How does an antibody grip a helical surface crowded with charges? The target, the lichenan-specific phosphotransferase enzyme IIA component from Bacillota, presents many glutamates interspersed with lysine and arginine. Burying such groups costs them their water, so a binder must offer well-placed partners in return.

Target sequence: MEEVLMEIIANAGSARSKAMESIVKVKNGHSELAKNSIEEANTFLEKAYNVQTKLIQDEVAGNKTELNLLMVHAQDHLMNAMTVRDLAEEIVEIYERFS

Starting antibody Fv: VH: EVQLQESGPSLVKPSQTLSLTCSVTGDSITSDLWSWIRKFPGNKLEYMGYINDEGKSYYHPSLKSRISITRDTSKNQYYLQLNSVTTEDTATYYCARGSLKYWGQGTSVTVSS VL: DIVLTQSPATLSVTPGDSVSLSCRASQSVRLSLHWYQQKSHESPRLLIKYADILMSGIPSRFSGSGSGTDFTLSINSVETEDFGMYFCQQSRTTLRTFGGGTKLEIK

Predicted starting complex, target first:
């Protein structure tokens, strides 16, 4: 269980890092590299989401998982990374249009 | 100023591998995305794929089993390999920089016996 | 894969006419839609980036509009140098796609 939650956190962290890299790249005039970094962030988010989906499916099938702080923390990291990715996409679009 | 030039054979036999080189001057190939695009007879354009600043390549799904895009940063060149070609791969092949503002002149490749 | 459908396939006009070329995307590309001109034996030339931003050196008779799935390239008072192929291209995904093209030809 702890390894699964740490995998979510690690993948979410990598996704957030790639999303932030995209902003740096577009600020430096490299809009196509920025979009590639967002695609890489999406790949990390998919990995984290697949792990979370497995846990949800297990709970629906009656294999309950007890809620703990590490699980809440993992969800926070995942949701935060998704939000950062979404906003990074918008920032990149703004720079592409007006630069 | 950035310039791109395609080079390679103009005639390739069916079932062989098409190999093309894009030579880039005026900037480093590690500073952007670099693409291969082709234009078929009948004026249809197909985006084939790209290589990023880290050397990782991404391919159109229809080509993924046959295509390879690689680079040599010391020569400031990147390459297209297309395996198992057929007459349907007859096209003008272009290299292009990231935003597709800068294109090479294109190189015509015919696949025939 | 985002499919771009251009219409009409061929547009026959007399110099001085004003024309509109259509590009429809199978799903939203937001503003990430670009227009290219390609004349015989030349590389494609970028005319309009991000739906409506005219590239430097492109005549002001060219303009673009649209967002999401429906986009238009307009040429006000076509000149003889404008005949050729016109392609739309999306960059919403890193694996870009092109429309099928519109041929602008002299009537």
């Amino acid at each position: 269980m702890e390894e699964v939650l740490m995998e979510i956190i690690a993948n979410a962290g990598s996704a957030r890092s790639k999303a932030m890299e995209s902003i740096v790249k577009v600020k430096n005039g490299h809009s196509e590299l920025a979009k590639n970094s967002i695609e890489e962030a999406n790949t990390f988010l998919e990995k984290a989401y697949n792990v979370q989906t497995k846990l949800i499916q297990d709970e629906v099938a009656g294999n309950k998982t007890e809620l703990n702080l590490l699980m809440v923390h993992a969800q926070d990291h995942l949701m935060n990374a998704m939000t950062v990715r979404d906003l990074a996409e918008e920032i990149v679009e703004i720079y592409e249009r007006f630069s | 100023e950035v310039q791109l030039q395609e080079s390679g054979p103009s005639l390739v036999k069916p079932s062989q591998t098409l190999s093309l080189t894009c030579s880039v001057t005026g900037d480093s190939i590690t500073s952007d995305l670099w693409s291969w695009i082709r234009k078929f007879p009948g004026n249809k354009l197909e985006y084939m794929g790209y290589i990023n600043d880290e050397g990782k390549s991404y391919y159109h799904p229809s080509l993924k089993s046959r295509i390879s895009i690689t680079r040599d940063t010391s020569k400031n060149q990147y390459y297209l390999q297309l395996n198992s070609v057929t007459t349907e791969d007859t096209a003008t092949y272009y290299c292009a920089r990231g935003s597709l503002k800068y294109w090479g002149q294109g190189t015509s490749v015919t696949v025939s016996s | 894969d985002i499919v771009l459908t251009q219409s009409p396939a061929t547009l026959s006009v007399t110099p001085g006419d004003s024309v509109s070329l259509s590009c429809r995307a199978s799903q939203s590309v937001r503003l990430s839609l670009h227009w290219y001109q390609q004349k015989s034996h030349e590389s494609p030339r970028l005319l309009i980036k991000y739906a409506d931003i005219l590239m430097s050196g492109i005549p002001s008779r060219f303009s673009g509009s649209g967002s999401g799935t429906d986009f238009t390239l307009s040429i006000n008072s076509v000149e003889t140098e404008d005949f050729g192929m016109y392609f739309c291209q999306q960059s919403r995904t890193t694996l870009r796609t092109f429309g099928g093209g519109t041929k602008l030809e002299i009537k």

Numbering is sequential along each chain, and binder residues are marked VH or VL. All structures and changes in binding are computed, and none is confirmed by measurement.

## VH position 99

Problem: VH Ser99 only grazes target Glu32. What does changing serine 99 to threonine do to the starting design?

Solution: Predicted binding is about the same, so the start remains the running best. The threonine packs against Glu32 and VH Tyr50 settles against target Asn36, but these contacts apparently add little.

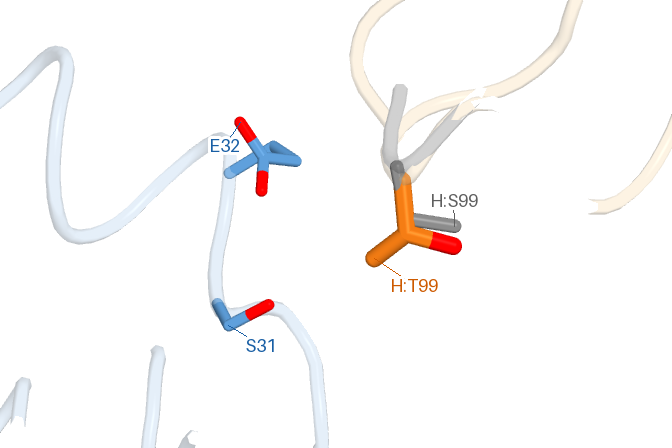
VH serine 99 to threonine beside target Ser31 and Glu32, with the old side chain gray, the new one orange and target residues blue. The close-ups each come from a single predicted structure, whose polar contacts are dashed; the text goes by what most predictions agree on, which may be fewer bonds.

## VH position 53

Problem: VH Asp53 rests against target Leu33. How does aspartate 53 to tyrosine fare?

Solution: The calculation strongly disfavors it, and it is dropped. No reliable pose emerges, so we can only suspect that the ring is too bulky.

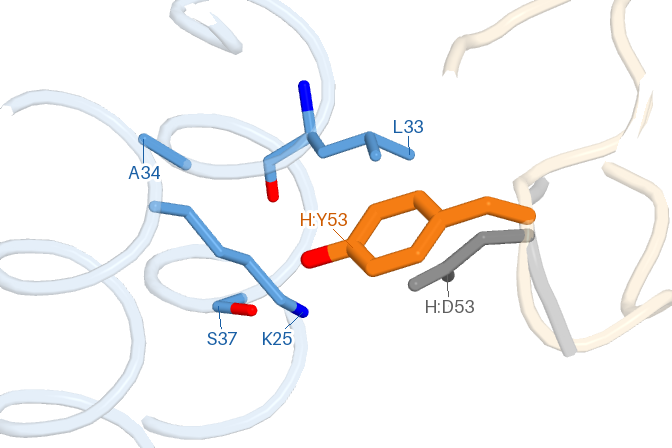
VH aspartate 53 to tyrosine, laid onto the earlier pose, near target Lys25 and Leu33.

## VH position 98

Problem: VH Gly98 lies at the edge of contact with target Glu32. What follows from glycine 98 to serine?

Solution: Computed binding goes down, and glycine stays. Serine does pack against Glu32, but it may crowd the site or restrict a backbone that needs glycine's freedom.

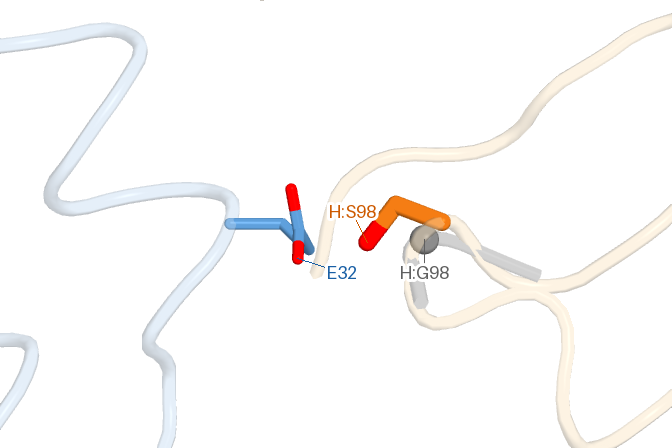
VH glycine 98 to serine beside target Glu32.

## VL position 50

Problem: VL Tyr50 hydrogen-bonds to target Glu96, packs against Glu96 and Arg97, and makes a backbone hydrogen bond with Arg97. What about tyrosine 50 to valine?

Solution: Predicted binding is stronger, and this variant becomes the running best. Valine gives up the bond to Glu96 but keeps the rest. An unfavorable approach between VL Arg96 and target Lys35 also disappears, so the smaller side chain may let the interface settle more comfortably.

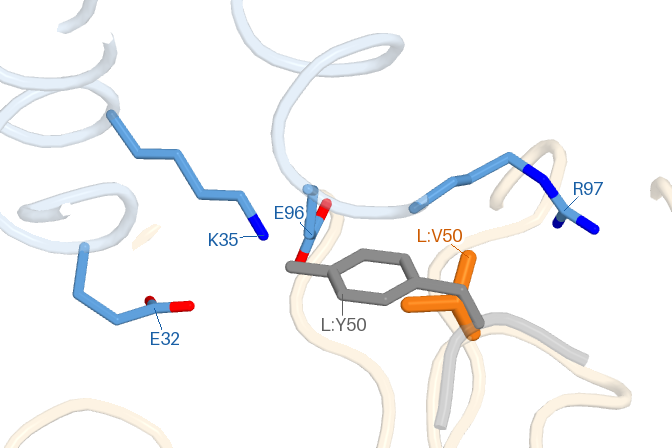
VL tyrosine 50 to valine near target Glu96 and Arg97.

## VH position 58

Problem: VH Tyr58 hydrogen-bonds to target Glu40. How much changes with tyrosine 58 to serine?

Solution: The score hardly moves, and the running best stands. Serine makes no lasting contact and some packing elsewhere is lost, while VL Thr94 gains hydrogen bonds to target Glu39. The tyrosine's bond seems dispensable.

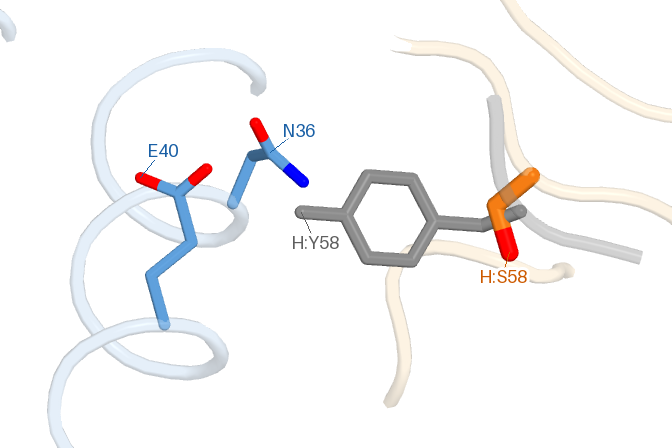
VH tyrosine 58 to serine near target Asn36 and Glu40.

## VH positions 50 and 98

Problem: VH Tyr50 packs against and hydrogen-bonds to target Asn36, while VH Gly98 skims target Glu32. What if tyrosine 50 and glycine 98 both go to lysine?

Solution: Predicted binding is far weaker, and neither is kept. The model finds no dependable pose. An acidic surface evidently does not welcome positive charge everywhere, though we cannot separate the two substitutions.

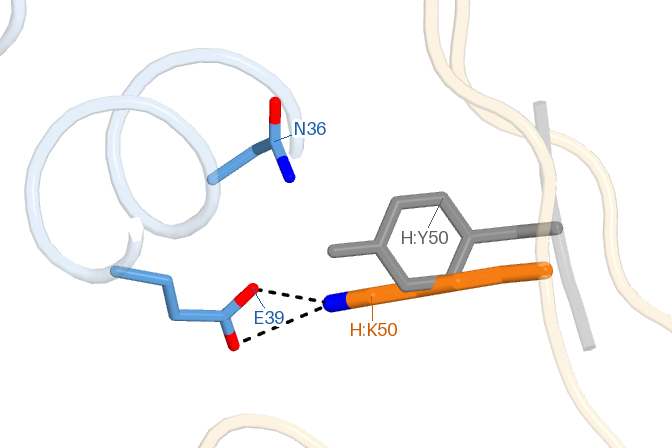
VH tyrosine 50 to lysine near target Asn36 and Glu39.

## VH positions 33, 52, 53 and 56

Problem: In the running best, VH Leu33 packs against target Glu32, and VH Asn52 against Asn36 while hydrogen-bonding to Glu40. VH Asp53 touches target Leu33 and pairs with Lys25; VH Lys56 pairs with Glu40. What comes of leucine 33 to isoleucine, asparagine 52 to glutamine, aspartate 53 to valine and lysine 56 to histidine?

Solution: The variant is far inferior by the score and is set aside. Its pose is uncertain. Giving up two salt-bridging side chains while reshaping their neighbors is a plausible cause.

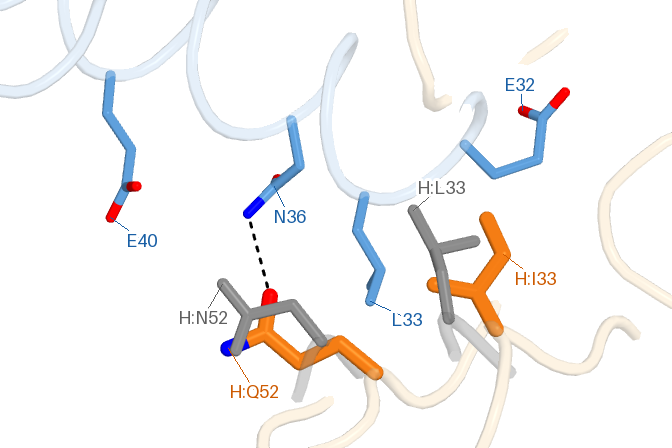
VH asparagine 52 to glutamine and leucine 33 to isoleucine near target Glu32, Leu33, Asn36 and Glu40.

## VH position 98 and VL positions 30, 50 and 92

Problem: VH Gly98 brushes target Glu32, and VL Val50 sits against Glu96 and Arg97. VL Arg30 forms salt bridges with target Glu90 and Glu93, and VL Arg92 with Glu89. How does VH glycine 98 to arginine fare alongside VL arginine 30 to glycine, valine 50 to tyrosine and arginine 92 to histidine?

Solution: Computed binding goes down, so none carries forward. The new arginine pairs with target Glu32 and Glu39, and the tyrosine regains its bond to Glu96. But the pose shifts and VL positions 30 and 92 lose contact, which probably outweighs the gains.

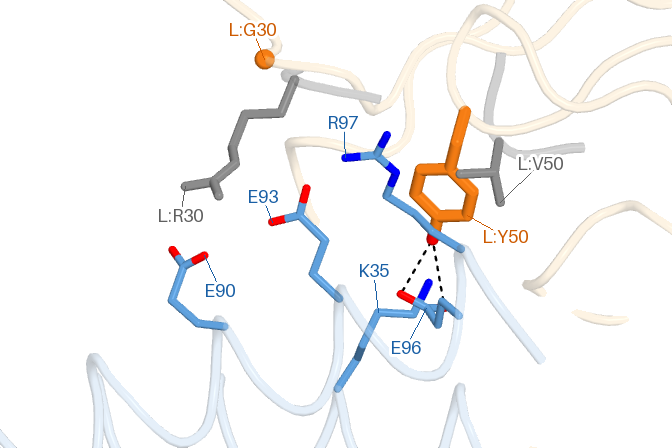
VL valine 50 to tyrosine and arginine 30 to glycine near target Glu90, Glu93, Glu96 and Arg97.

## VL position 32

Problem: VL Ser32 lightly touches target Lys35, Glu93 and Glu96. What does serine 32 to glutamate do?

Solution: Predicted binding is essentially unchanged, and serine stays. Glutamate forms a salt bridge with Lys35 but also approaches both target glutamates, so attraction and repulsion may cancel.

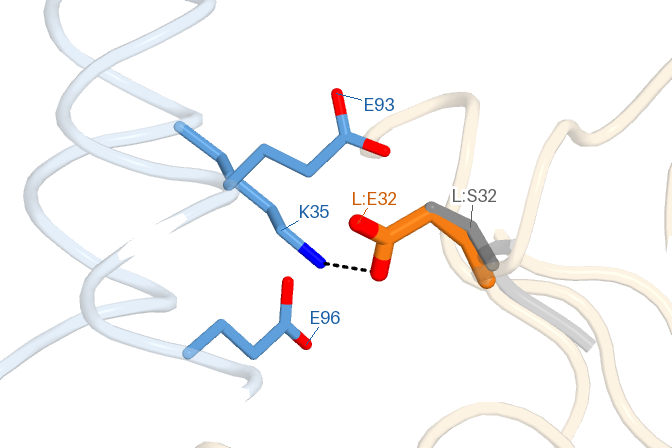
VL serine 32 to glutamate among target Lys35, Glu93 and Glu96.

## VH positions 33 and 98

Problem: VH Leu33 packs against target Glu32, which VH Gly98 just reaches. What happens with leucine 33 to asparagine and glycine 98 to isoleucine?

Solution: The pair is heavily disfavored by the calculation and discarded. With no trustworthy pose to inspect, lost nonpolar packing and crowding at position 98 both remain possible explanations.

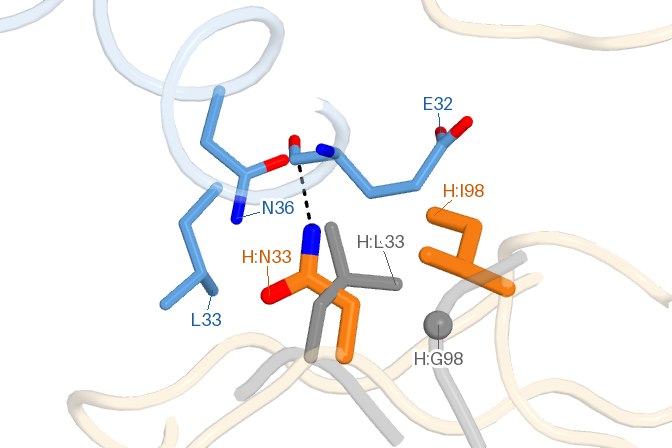
VH leucine 33 to asparagine and glycine 98 to isoleucine near target Glu32, Leu33 and Asn36.

## VH position 32 and VL positions 32, 49 and 53

Problem: VH Asp32 grazes target Glu32 and Leu33, as VL Ser32 does Lys35, Glu93 and Glu96. VL Lys49, a framework residue, hydrogen-bonds to the backbone of target Ser99, and VL Ile53 packs against Arg97. What follows from VH aspartate 32 to asparagine with VL serine 32 to glycine, lysine 49 to alanine and isoleucine 53 to valine?

Solution: Computed binding falls sharply, and the running best holds. Glycine and alanine lose contact, asparagine and valine retain only glancing touches, and VL Arg96 again nears target Lys35. Losing the lysine's hydrogen bond may matter, but no substitution is isolated.

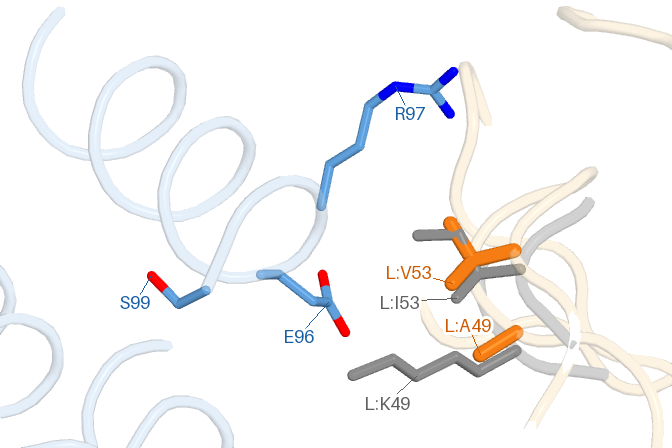
VL lysine 49 to alanine and isoleucine 53 to valine near target Glu96, Arg97 and Ser99.

## VH positions 52, 58 and 98 and VL position 31

Problem: VH Asn52 and Tyr58 hydrogen-bond to target Glu40, with Asn52 also against Asn36. VH Gly98 skims target Glu32, and VL Leu31 skims Arg97. What about VH asparagine 52 to threonine, tyrosine 58 to tryptophan and glycine 98 to lysine, plus VL leucine 31 to alanine?

Solution: Predicted binding is weaker, and the set is dropped. Lysine pairs with Glu32, but the other three make no stable contact. Salt bridges from VH Asp53 and Glu54 to target Lys25 and Lys18 also vanish, suggesting that one new ion pair cannot repay a loosened CDR-H2 loop.

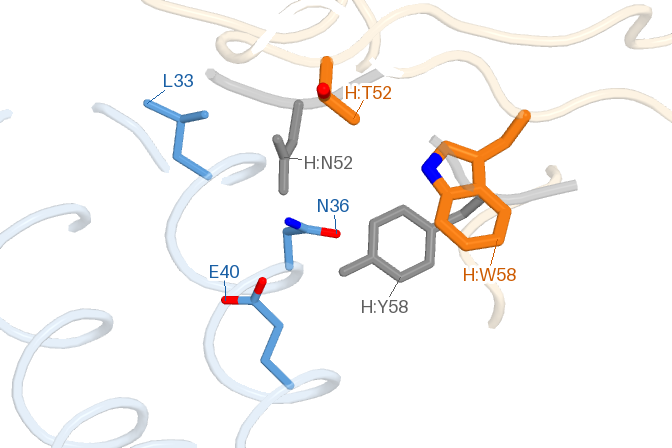
VH asparagine 52 to threonine and tyrosine 58 to tryptophan near target Leu33, Asn36 and Glu40.

## VH positions 33, 50 and 53 and VL position 52

Problem: VH Leu33 meets target Glu32, VH Tyr50 meets Asn36, and VH Asp53 meets Lys25 and Leu33. VL Asp52 pairs with target Arg97. How do VH leucine 33 to methionine, tyrosine 50 to isoleucine and aspartate 53 to leucine fare with VL aspartate 52 to serine?

Solution: By the score this variant is far inferior, and it goes no further. No convincing pose is found. Removing two carboxylates and a hydroxyl may leave polar target groups without partners.

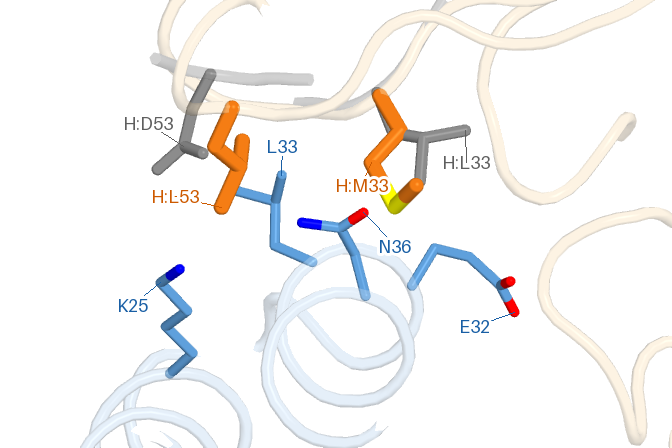
VH leucine 33 to methionine and aspartate 53 to leucine, laid onto the earlier pose, near target Lys25, Glu32, Leu33 and Asn36.

## VL positions 53 and 96

Problem: VL Ile53 packs against target Arg97, and VL Arg96 forms a salt bridge with Glu32. What results from isoleucine 53 to valine and arginine 96 to lysine?

Solution: Computed binding goes up, giving a new running best. Valine still packs against Arg97, lysine adds packing to the Glu32 salt bridge, and VL Thr94 reaches target Asn36 as VH Asn52 stops packing there. The slimmer lysine may fit better, although the credit belongs to the pair.

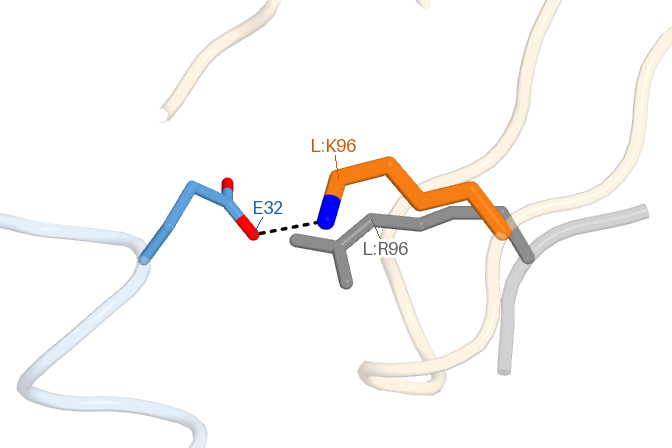
VL arginine 96 to lysine beside target Glu32.

## VH positions 31, 50, 58 and 99

Problem: VH Ser31 makes a backbone hydrogen bond with target His30. VH Tyr50 and Tyr58 hydrogen-bond to target Asn36 and Glu40 respectively, and VH Ser99 grazes Glu32. What about serine 31 to isoleucine, tyrosine 50 to tryptophan, tyrosine 58 to glycine and serine 99 to alanine?

Solution: The calculation favors this variant, and all four are kept. Isoleucine preserves the backbone bond, tryptophan packs against Asn36, glycine makes no lasting contact, and alanine brushes target Ser31 and Glu32. VH Lys56 gains a salt bridge with Glu40 as VH Asp53 loses its bridge with Lys25. Removing one ring may make room for the larger one, but individual contributions are unresolved.

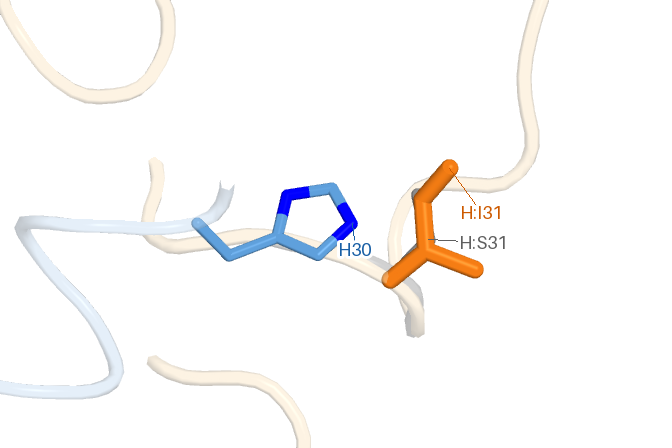
VH serine 31 to isoleucine beside target His30.

## What the target wants

That last variant is the overall best, with a confidently modelled interface and far stronger predicted binding than the start. It carries VH Ile31, Trp50, Gly58 and Ala99, and VL Val50, Val53 and Lys96.

Final sequence: VH: EVQLQESGPSLVKPSQTLSLTCSVTGDSITIDLWSWIRKFPGNKLEYMGWINDEGKSGYHPSLKSRISITRDTSKNQYYLQLNSVTTEDTATYYCARGALKYWGQGTSVTVSS VL: DIVLTQSPATLSVTPGDSVSLSCRASQSVRLSLHWYQQKSHESPRLLIKVADVLMSGIPSRFSGSGSGTDFTLSINSVETEDFGMYFCQQSRTTLKTFGGGTKLEIK

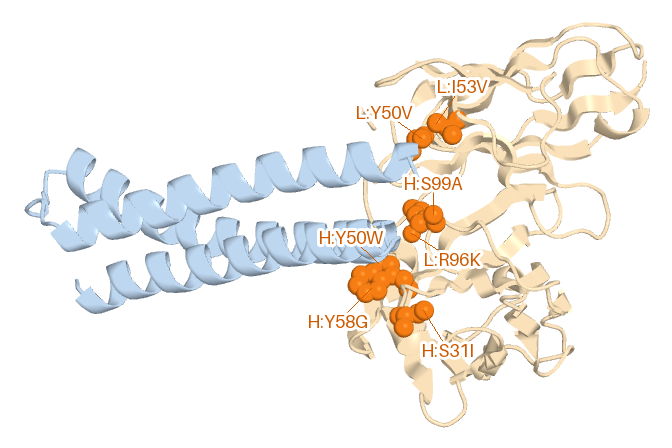
The final complex, with the target pale blue, the binder pale orange and side chains that differ from the start as orange spheres.

The predictions favor charges matched to particular partners. VL Arg30 and Arg92 meet target Glu89, Glu90 and Glu93; VL Lys96 meets Glu32; and VH Lys56 meets Glu40. Acidic VH Glu54 and VL Asp52 answer target Lys18 and Arg97. Hydrogen bonds from VH Asn52 to target Asn36, VL Ser91 to Lys35, VL Thr94 to Glu39 and VL Lys49 to the target's terminal backbone complete the polar network.

For packing, the calculations favor compact valines at VL 50 and 53 against target Arg97, an aromatic ring at VH 50 against Asn36, and VH Leu33 and Asp53 beside target Leu33, though most of these preferences come from combined substitutions. VH 58 can be small. The predictions argue against a bulky ring at VH 53, replacing VH Gly98, and trading several established polar contacts for a new one.